# Fitting a minibinder to S-ribosylhomocysteine lyase

A β-sheet surface poses a mixed chemical problem: nonpolar side chains offer area to bury, while nearby charges and exposed backbone groups need partners if water is displaced. Such a surface, with its adjoining loops and helix, formed the site on S-ribosylhomocysteine lyase from Amycolatopsis.

Target sequence: MSPPYLRLTDRRKTSANGDIYVWHLRIAQPNVSSITDQVMHSMEHFLGDYMCAAEPDVITVAPMGCRTGFYIASTIEKFDDMSKLLADVLGSMLRATDVPHANVVQCGWAANHSLEGAQNIASWLLDRRADWADPGPDALEL

Starting binder, 65 residues: RKLTREFLIKYLKKKGVDVDDDDSLHILALLAYAAYKKYGDDDDDDDFMSKDDYDYIKYYLYYYH

Structure prediction before any mutation:
């Protein structure tokens, strides 16, 4: 599978109405490359803050330990809905002047951010939006 | 470490969320946080998941790595 991709990877049934859906947003190829720590931290702040604020159906956004992308936990099942939300958020990131919550009061590593790095990734993702649904020939059917 | 695999699995099963035997600690924490946000209210289940546990899960997911 070649990044970028936005892929539904898990559905977790619940006893209540509404299943939890886990999406992978992959930006770097696992075992080949990784996002720098500074850019990853900035992306984490942007995606976590903007996606959850824009859409209550996004429950949380968490970084992958390998620094190649993010998990998105949500009640959103449809690719078109998740894809549109992500594109809107990335567009908002391009207009930002600061990384959200990147200060010594709200972040333990306030100096460990890269606004430009995160915005470069956002631009790169948007330029390749047509590729998000195509995880490549090895994609698993759900 | 305070977040153990056993603790997260017990919480998720109590909340009625399916888990897999090979789920990573990160996935279990993600699901537990999601379940708490989705069902978290004045439910009596607050005794099982303390506010400190919830805050630590959020910290683990968002800031720890």
């Amino acid at each position: 599978m070649s990044p970028p991709y936005l892929r539904l990877t898990d559905r977790r049934k619940t006893s209540a109405n509404g299943d939890i859906y886990v999406w992978h947003l992959r930006i770097a190829q696992p075992n080949v490359s990784s996002i720098t720590d500074q850019v990853m931290h900035s992306m984490e702040h942007f995606l976590g803050d903007y996606m959850c604020a824009a859409e209550p159906d996004v429950i949380t956004v968490a970084p992958m330990g390998c620094r190649t992308g993010f998990y998105i936990a949500s009640t959103i099942e449809k690719f078109d809905d998740m894809s549109k939300l992500l594109a809107d958020v990335l567009g908002s990131m391009l207009r930002a002047t600061d990384v959200p919550h990147a200060n010594v009061v709200q972040c333990g590593w306030a100096a460990n951010h890269s606004l430009e790095g995160a915005q470069n990734i956002a631009s790169w993702l948007l330029d390749r939006r047509a590729d998000w649904a195509d995880p490549g020939p090895d994609a698993l059917e759900l | 470490r305070k977040l153990t695999r056993e603790f997260l699995i017990k919480y998720l099963k109590k909340k009625g969320v399916d888990v897999d035997d090979d789920d990573s600690l990160h996935i279990l924490a993600l699901l537990a946080y999601a379940a708490y946000k989705k069902y978290g209210d004045d439910d009596d289940d607050d005794d099982f998941m303390s506010k400190d546990d919830y805050d630590y899960i959020k910290y683990y997911l968002y800031y720890y790595h």

All structures and effects described here came from computation, not from experiment. Each variant was made from, and compared with, the best design so far, called the incumbent.

At the start, the binder's second helix lay against the target's strands. The preceding binder loop made backbone hydrogen bonds to target Lys13 and Ser15, and salt bridges to target Arg12.

## Pro20 and Ala30

Proline in place of Asp20, with alanine in place of Leu30, was predicted to weaken binding greatly. Asp20 had formed a salt bridge with target Arg12, while Leu30, in the second helix, had covered target Val22, Tyr71 and Ala73. The variant could not be placed reliably on the target. Losing either the charge or the nonpolar bulk might have been responsible.

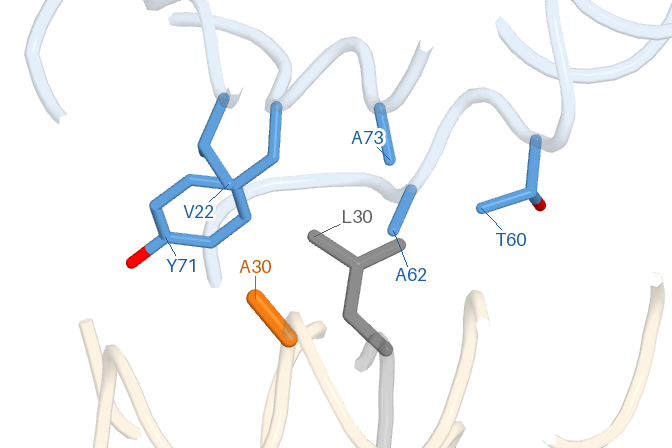
Alanine in place of Leu30 near target Val22, Tyr71 and Ala73, with the old side chain gray, the new one orange and target residues blue. Only one of the repeated predictions is pictured each time, with dashes for its possible hydrogen bonds; only those that persist from model to model count as bonds in the text.

## Leu38 and Leu39

Leucines in place of Lys38 and Tyr39 left predicted affinity about level, so the starting design stayed. In the second helix, Leu38 kept the lysine's contact with target Thr75 and added Ile59. Leu39 touched target Asn17 but gave up the tyrosine's hydrogen bond to Thr14 and contact with Ala16. Gains and losses may have cancelled.

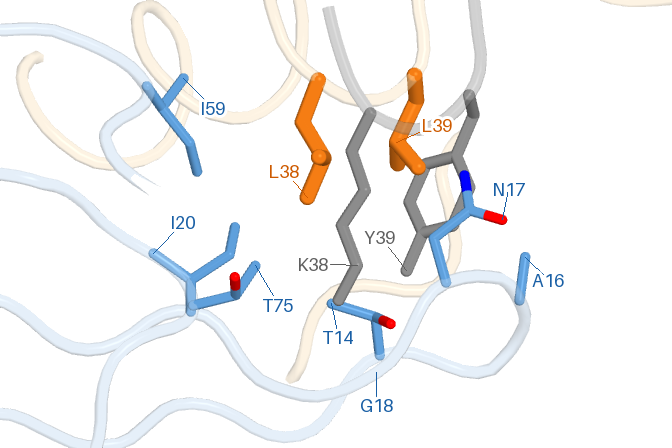
Leucines in place of Lys38 and Tyr39, with target Thr14, Ala16, Asn17, Ile59 and Thr75.

## Asn30 and Val39

Predicted affinity fell sharply with asparagine in place of Leu30 and valine in place of Tyr39. No dependable binding position emerged. Asparagine's polar amide was plausibly a poor match for the nonpolar patch that leucine had covered, although valine also removed the hydroxyl that had bonded to target Thr14.

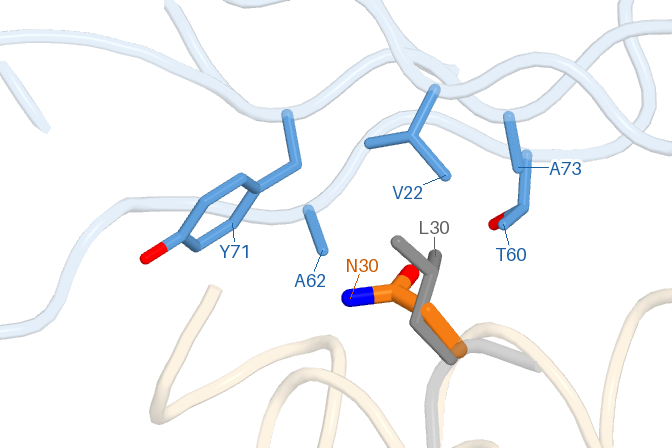
Asparagine in place of Leu30, overlaid on the earlier pose beside target Val22, Tyr71 and Ala73.

## Glu19, Tyr37 and Phe39

Glutamate in place of Val19, tyrosine in place of Lys37 and phenylalanine in place of Tyr39 were together expected to hurt. The loop residue Val19 had only grazed target Arg12, whereas Lys37 had lain against target Ile59 and hydrogen-bonded to its backbone. Phenylalanine could not keep Tyr39's hydrogen bond. The variant's placement was too uncertain to trace the cause.

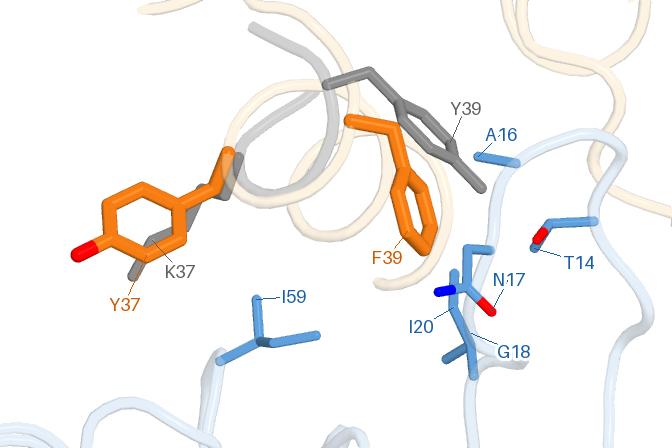
Tyrosine in place of Lys37 and phenylalanine in place of Tyr39, with target Thr14, Ala16 and Ile59.

## Glu18, Pro26 and Gln65

Glutamate in place of Asp18, proline in place of His26 and glutamine in place of His65 were predicted to strengthen binding, giving a new incumbent. Glu18 kept the backbone pairing with target Lys13, added another hydrogen bond to that backbone and lay along Arg12 and Lys13. Pro26, in the second helix, just brushed target Tyr71, where histidine had made no lasting contact.

At the binder's C-terminus, histidine had rested against target Pro63; glutamine hydrogen-bonded to its backbone and touched Met64 and Gly65. The added backbone bonds offered a plausible explanation, but no change was tested alone.

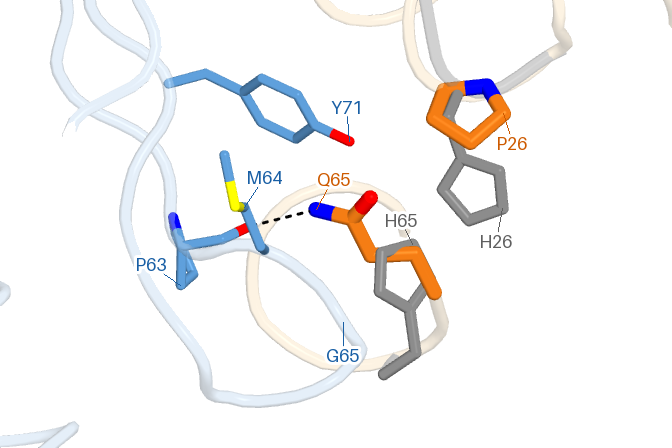
Glutamine in place of His65 and proline in place of His26, with the old binder overlaid on the new pose near target Pro63, Met64, Gly65 and Tyr71.

## Pro17 and Tyr31

With proline in place of Val17 and tyrosine in place of Leu31, predicted affinity fell steeply. Pro17 added target Arg12 and Thr14 to valine's contact with Ile20. Tyr31 kept leucine's contact with target Arg12, reached Ile20 and Val22, and hydrogen-bonded to Asp10.

However, binder Gly16 lost its backbone pairing with target Ser15, and binder Glu18 traded one bond to target Lys13 for one to Arg12. A rigid proline or bulky tyrosine may have pushed the loop out of its preferred alignment.

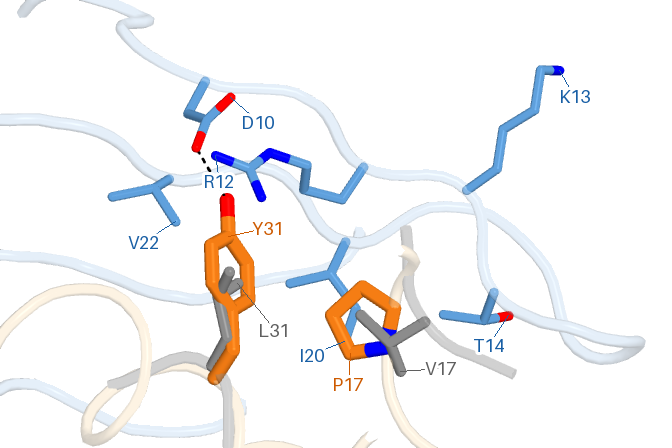
Proline in place of Val17 and tyrosine in place of Leu31, with target Asp10, Arg12, Thr14, Ile20 and Val22.

## Ile30, Val34 and Leu65

Isoleucine in place of Leu30, valine in place of Ala34 and leucine in place of Gln65 were predicted to diminish binding. Ile30 retained target Tyr71 and gained Ala62, but lost Val22 and Ala73. Val34 added target Ile20 to alanine's contact with Ile59. Leu65 paired with target Gly65 through its backbone but lost the bond to Pro63.

Binder Tyr62 also lost its hydrogen bond to target Val61. The two β-branched residues, generally less comfortable in a helix, may have altered how it sat.

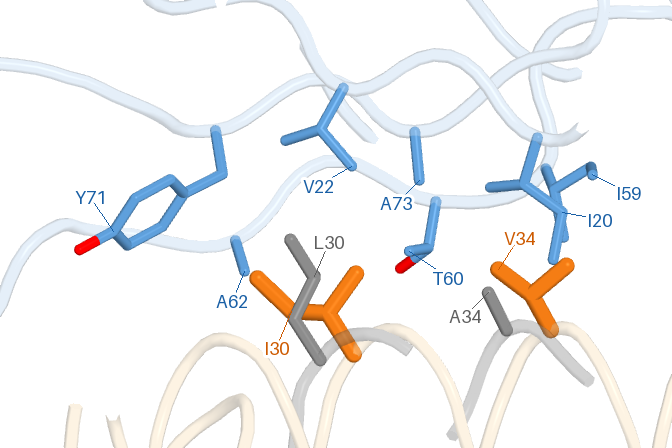
Isoleucine in place of Leu30 and valine in place of Ala34, with target Ile20, Val22, Ile59, Tyr71 and Ala73.

## Glu33 and Arg62

Glutamate in place of Tyr33 and arginine in place of Tyr62 were predicted to boost binding, and this variant became the incumbent. In the second helix, Glu33 kept the contact with target Thr60 and added a hydrogen bond to it.

In the third helix, Arg62 preserved tyrosine's hydrogen bonds to target Thr60 and the Val61 backbone, along with its contacts with Glu44 and Pro63. It lost target Ala62 but formed a salt bridge with Glu44. Both charged residues thus found polar partners, and either could have supplied the gain.

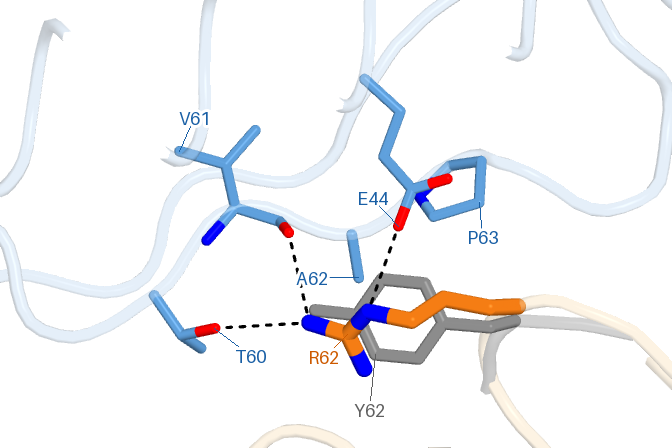
Arginine in place of Tyr62, with target Glu44, Thr60, Val61 and Pro63.

## Phe39 and Val57

Phenylalanine in place of Tyr39 and valine in place of Ile57 were predicted to be harmless, though not helpful enough to keep. Phe39 lay against target Thr14 and Ala16 without the tyrosine's hydrogen bonds to Thr14 and the Gly18 backbone. Position 57, in the third helix, had no stable target contact either way. The hydroxyl seemed dispensable, hinting that Glu19 or Tyr37 had caused the earlier setback involving Phe39.

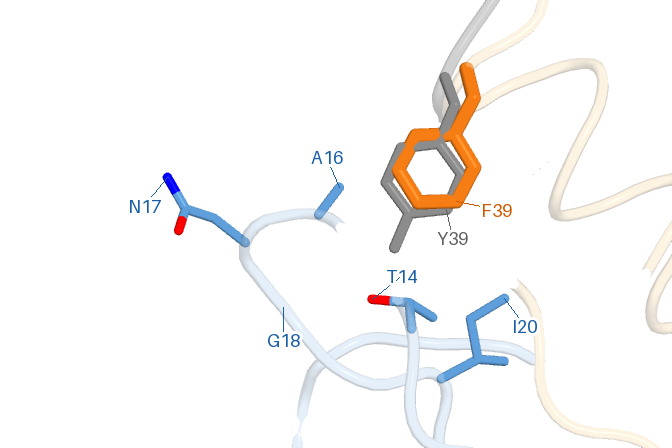
Phenylalanine in place of Tyr39, with target Thr14, Ala16 and Gly18.

## Asn1 and Leu38

Predicted affinity rose with asparagine in place of Arg1 and leucine in place of Lys38, and both changes were carried forward. Neither N-terminal residue engaged the target steadily. Lys38 had touched target Ile59, while leucine spanned Ile20 and Ile59, making nonpolar burial the likelier explanation. Binder Asp20 also sat near the like-charged target Asp10, without erasing the gain. Leucine's earlier, neutral showing had come on a different background and alongside Leu39.

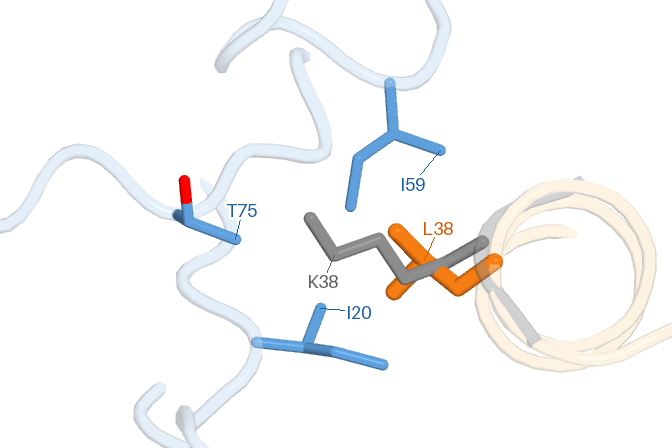
Leucine in place of Lys38, with target Ile20, Ile59 and Thr75.

## Glu55 and Met64

Glutamate in place of Asp55 and methionine in place of Tyr64 made no appreciable difference to predicted binding and were dropped. Both third-helix positions lacked persistent target contacts before and after.

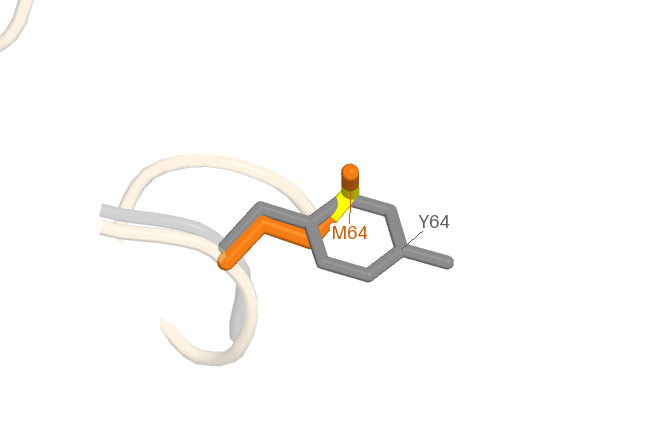
Methionine in place of Tyr64, with no target residue near enough to show.

## Leu33 and Met38

Leucine in place of Glu33, with methionine in place of Leu38, was predicted to be very harmful. Met38 still reached target Ile20 and Ile59, but Leu33 scarcely met target Thr60 and could not reproduce glutamate's hydrogen bond. Binder Arg62 lost its own bond to Thr60 too, suggesting that the two polar residues had worked as a network.

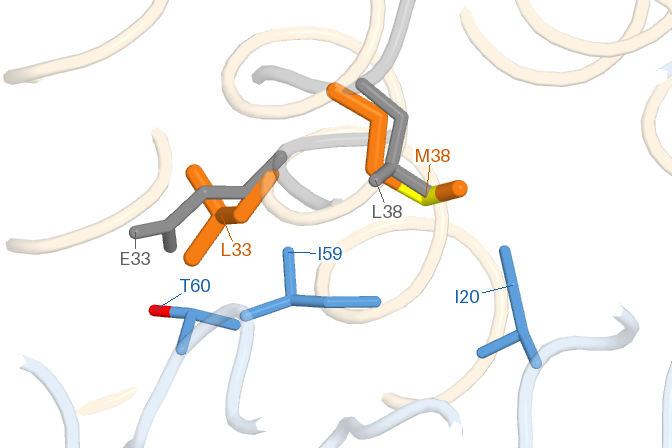
Leucine in place of Glu33 and methionine in place of Leu38, with target Ile20, Ile59 and Thr60.

## Asn41 and Glu55

Asparagine in place of Asp41 and glutamate in place of Asp55 were expected neither to help nor to hurt, and the incumbent stood. Position 41, in a loop, remained without a steady target partner, as did position 55.

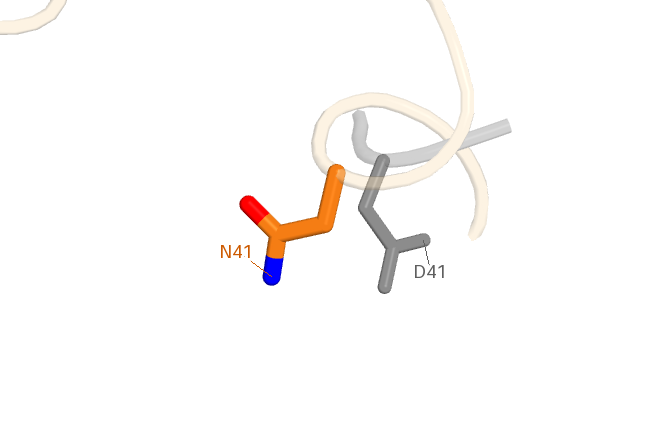
Asparagine in place of Asp41, with no target residue within drawing range.

## Glu23 and Lys65

Glutamate in place of Asp23 and lysine in place of Gln65 were predicted to weaken binding. The longer loop residue Glu23 kept the salt bridge to target Arg12 but approached the like-charged Asp10, while binder Asp20 was no longer close to it. Lys65 made no lasting contact, forfeiting glutamine's hydrogen bonds to the backbone of target Pro63 and Gly65. That lost attachment was the more evident cost.

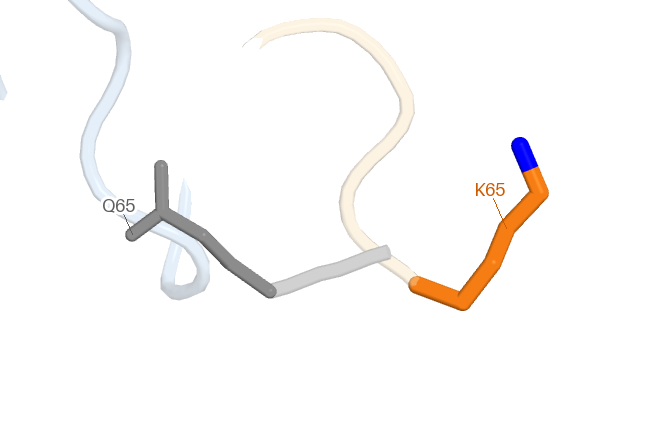
Lysine in place of Gln65, with the old binder overlaid on the new pose and no target residue near enough to show.

## Lys5 and Glu55

Predicted affinity hardly moved with lysine in place of Arg5 and glutamate in place of Asp55, so neither was retained. Both changes preserved charge, in the first and third helices respectively, at positions without regular target contact.

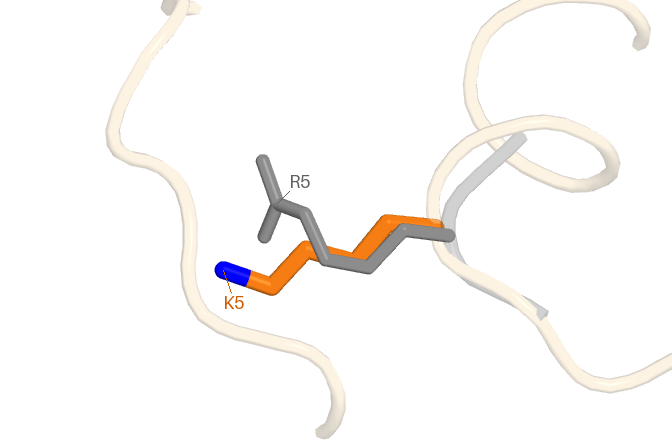
Lysine in place of Arg5, with no target residue close enough to appear.

## Leu33 and Ile38

Leucine in place of Glu33 and isoleucine in place of Leu38 were expected to hurt badly. Ile38 maintained the contacts with target Ile20 and Ile59, while Leu33 again only skimmed target Thr60. Binder Arg62 lost its hydrogen bonds to target Thr60 and Val61. Two large losses sharing Leu33 pointed to that position, although it was never changed alone.

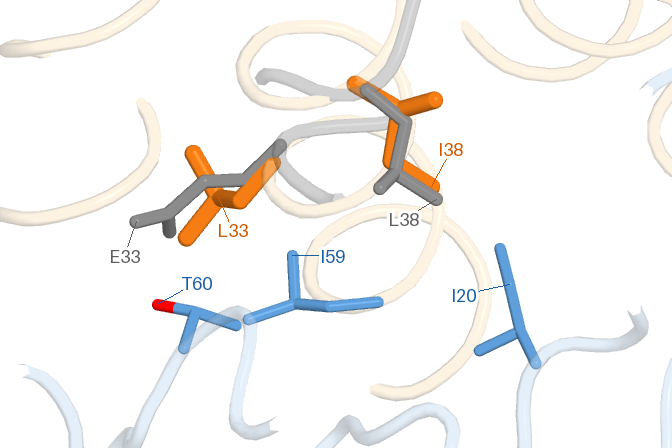
Leucine in place of Glu33 and isoleucine in place of Leu38, with target Ile20, Ile59 and Thr60.

## The resulting design and its chemistry

The best design carried Asn1, Glu18, Pro26, Glu33, Leu38, Arg62 and Gln65. It was predicted to bind far more strongly than the start, with a confidently modelled interface.

Final sequence: NKLTREFLIKYLKKKGVEVDDDDSLPILALLAEAAYKLYGDDDDDDDFMSKDDYDYIKYYLRYYQ

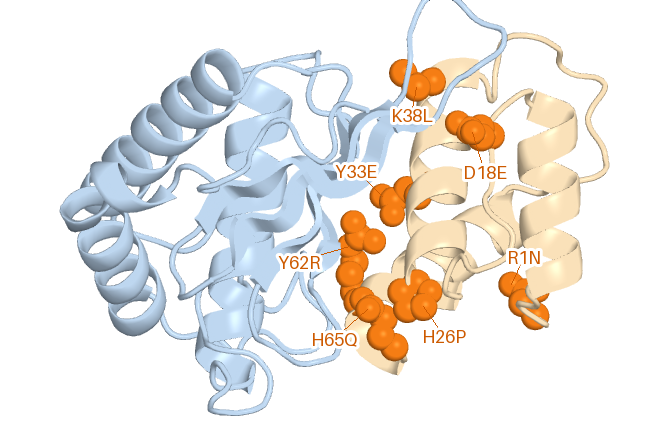
The final complex, with the target pale blue, the binder pale orange and side chains that differ from the start as orange spheres.

The predictions favored a nonpolar center on the binder's second helix: Leu30 over target Val22, Tyr71 and Ala73, and Leu38 over target Ile20 and Ile59, with small Ala34 between them. Beside it, they favored polar partners: binder Glu33 for target Thr60, Arg62 for target Glu44, Thr60 and Val61, and Lys37 and Gln65 for exposed target backbone. The preferred binder loop paired Gly16 and Glu18 with target Ser15 and Lys13, and offered Asp20 and Asp23 to target Arg12.

Since changes came in groups, the warnings were inferences. The predictions argued against smaller, polar or β-branched residues at binder position 30, leucine at 33, leucine or lysine at 65, and proline at 17 combined with tyrosine at 31. Extra contacts did not appear to pay when the hydrogen bonds around them were disturbed.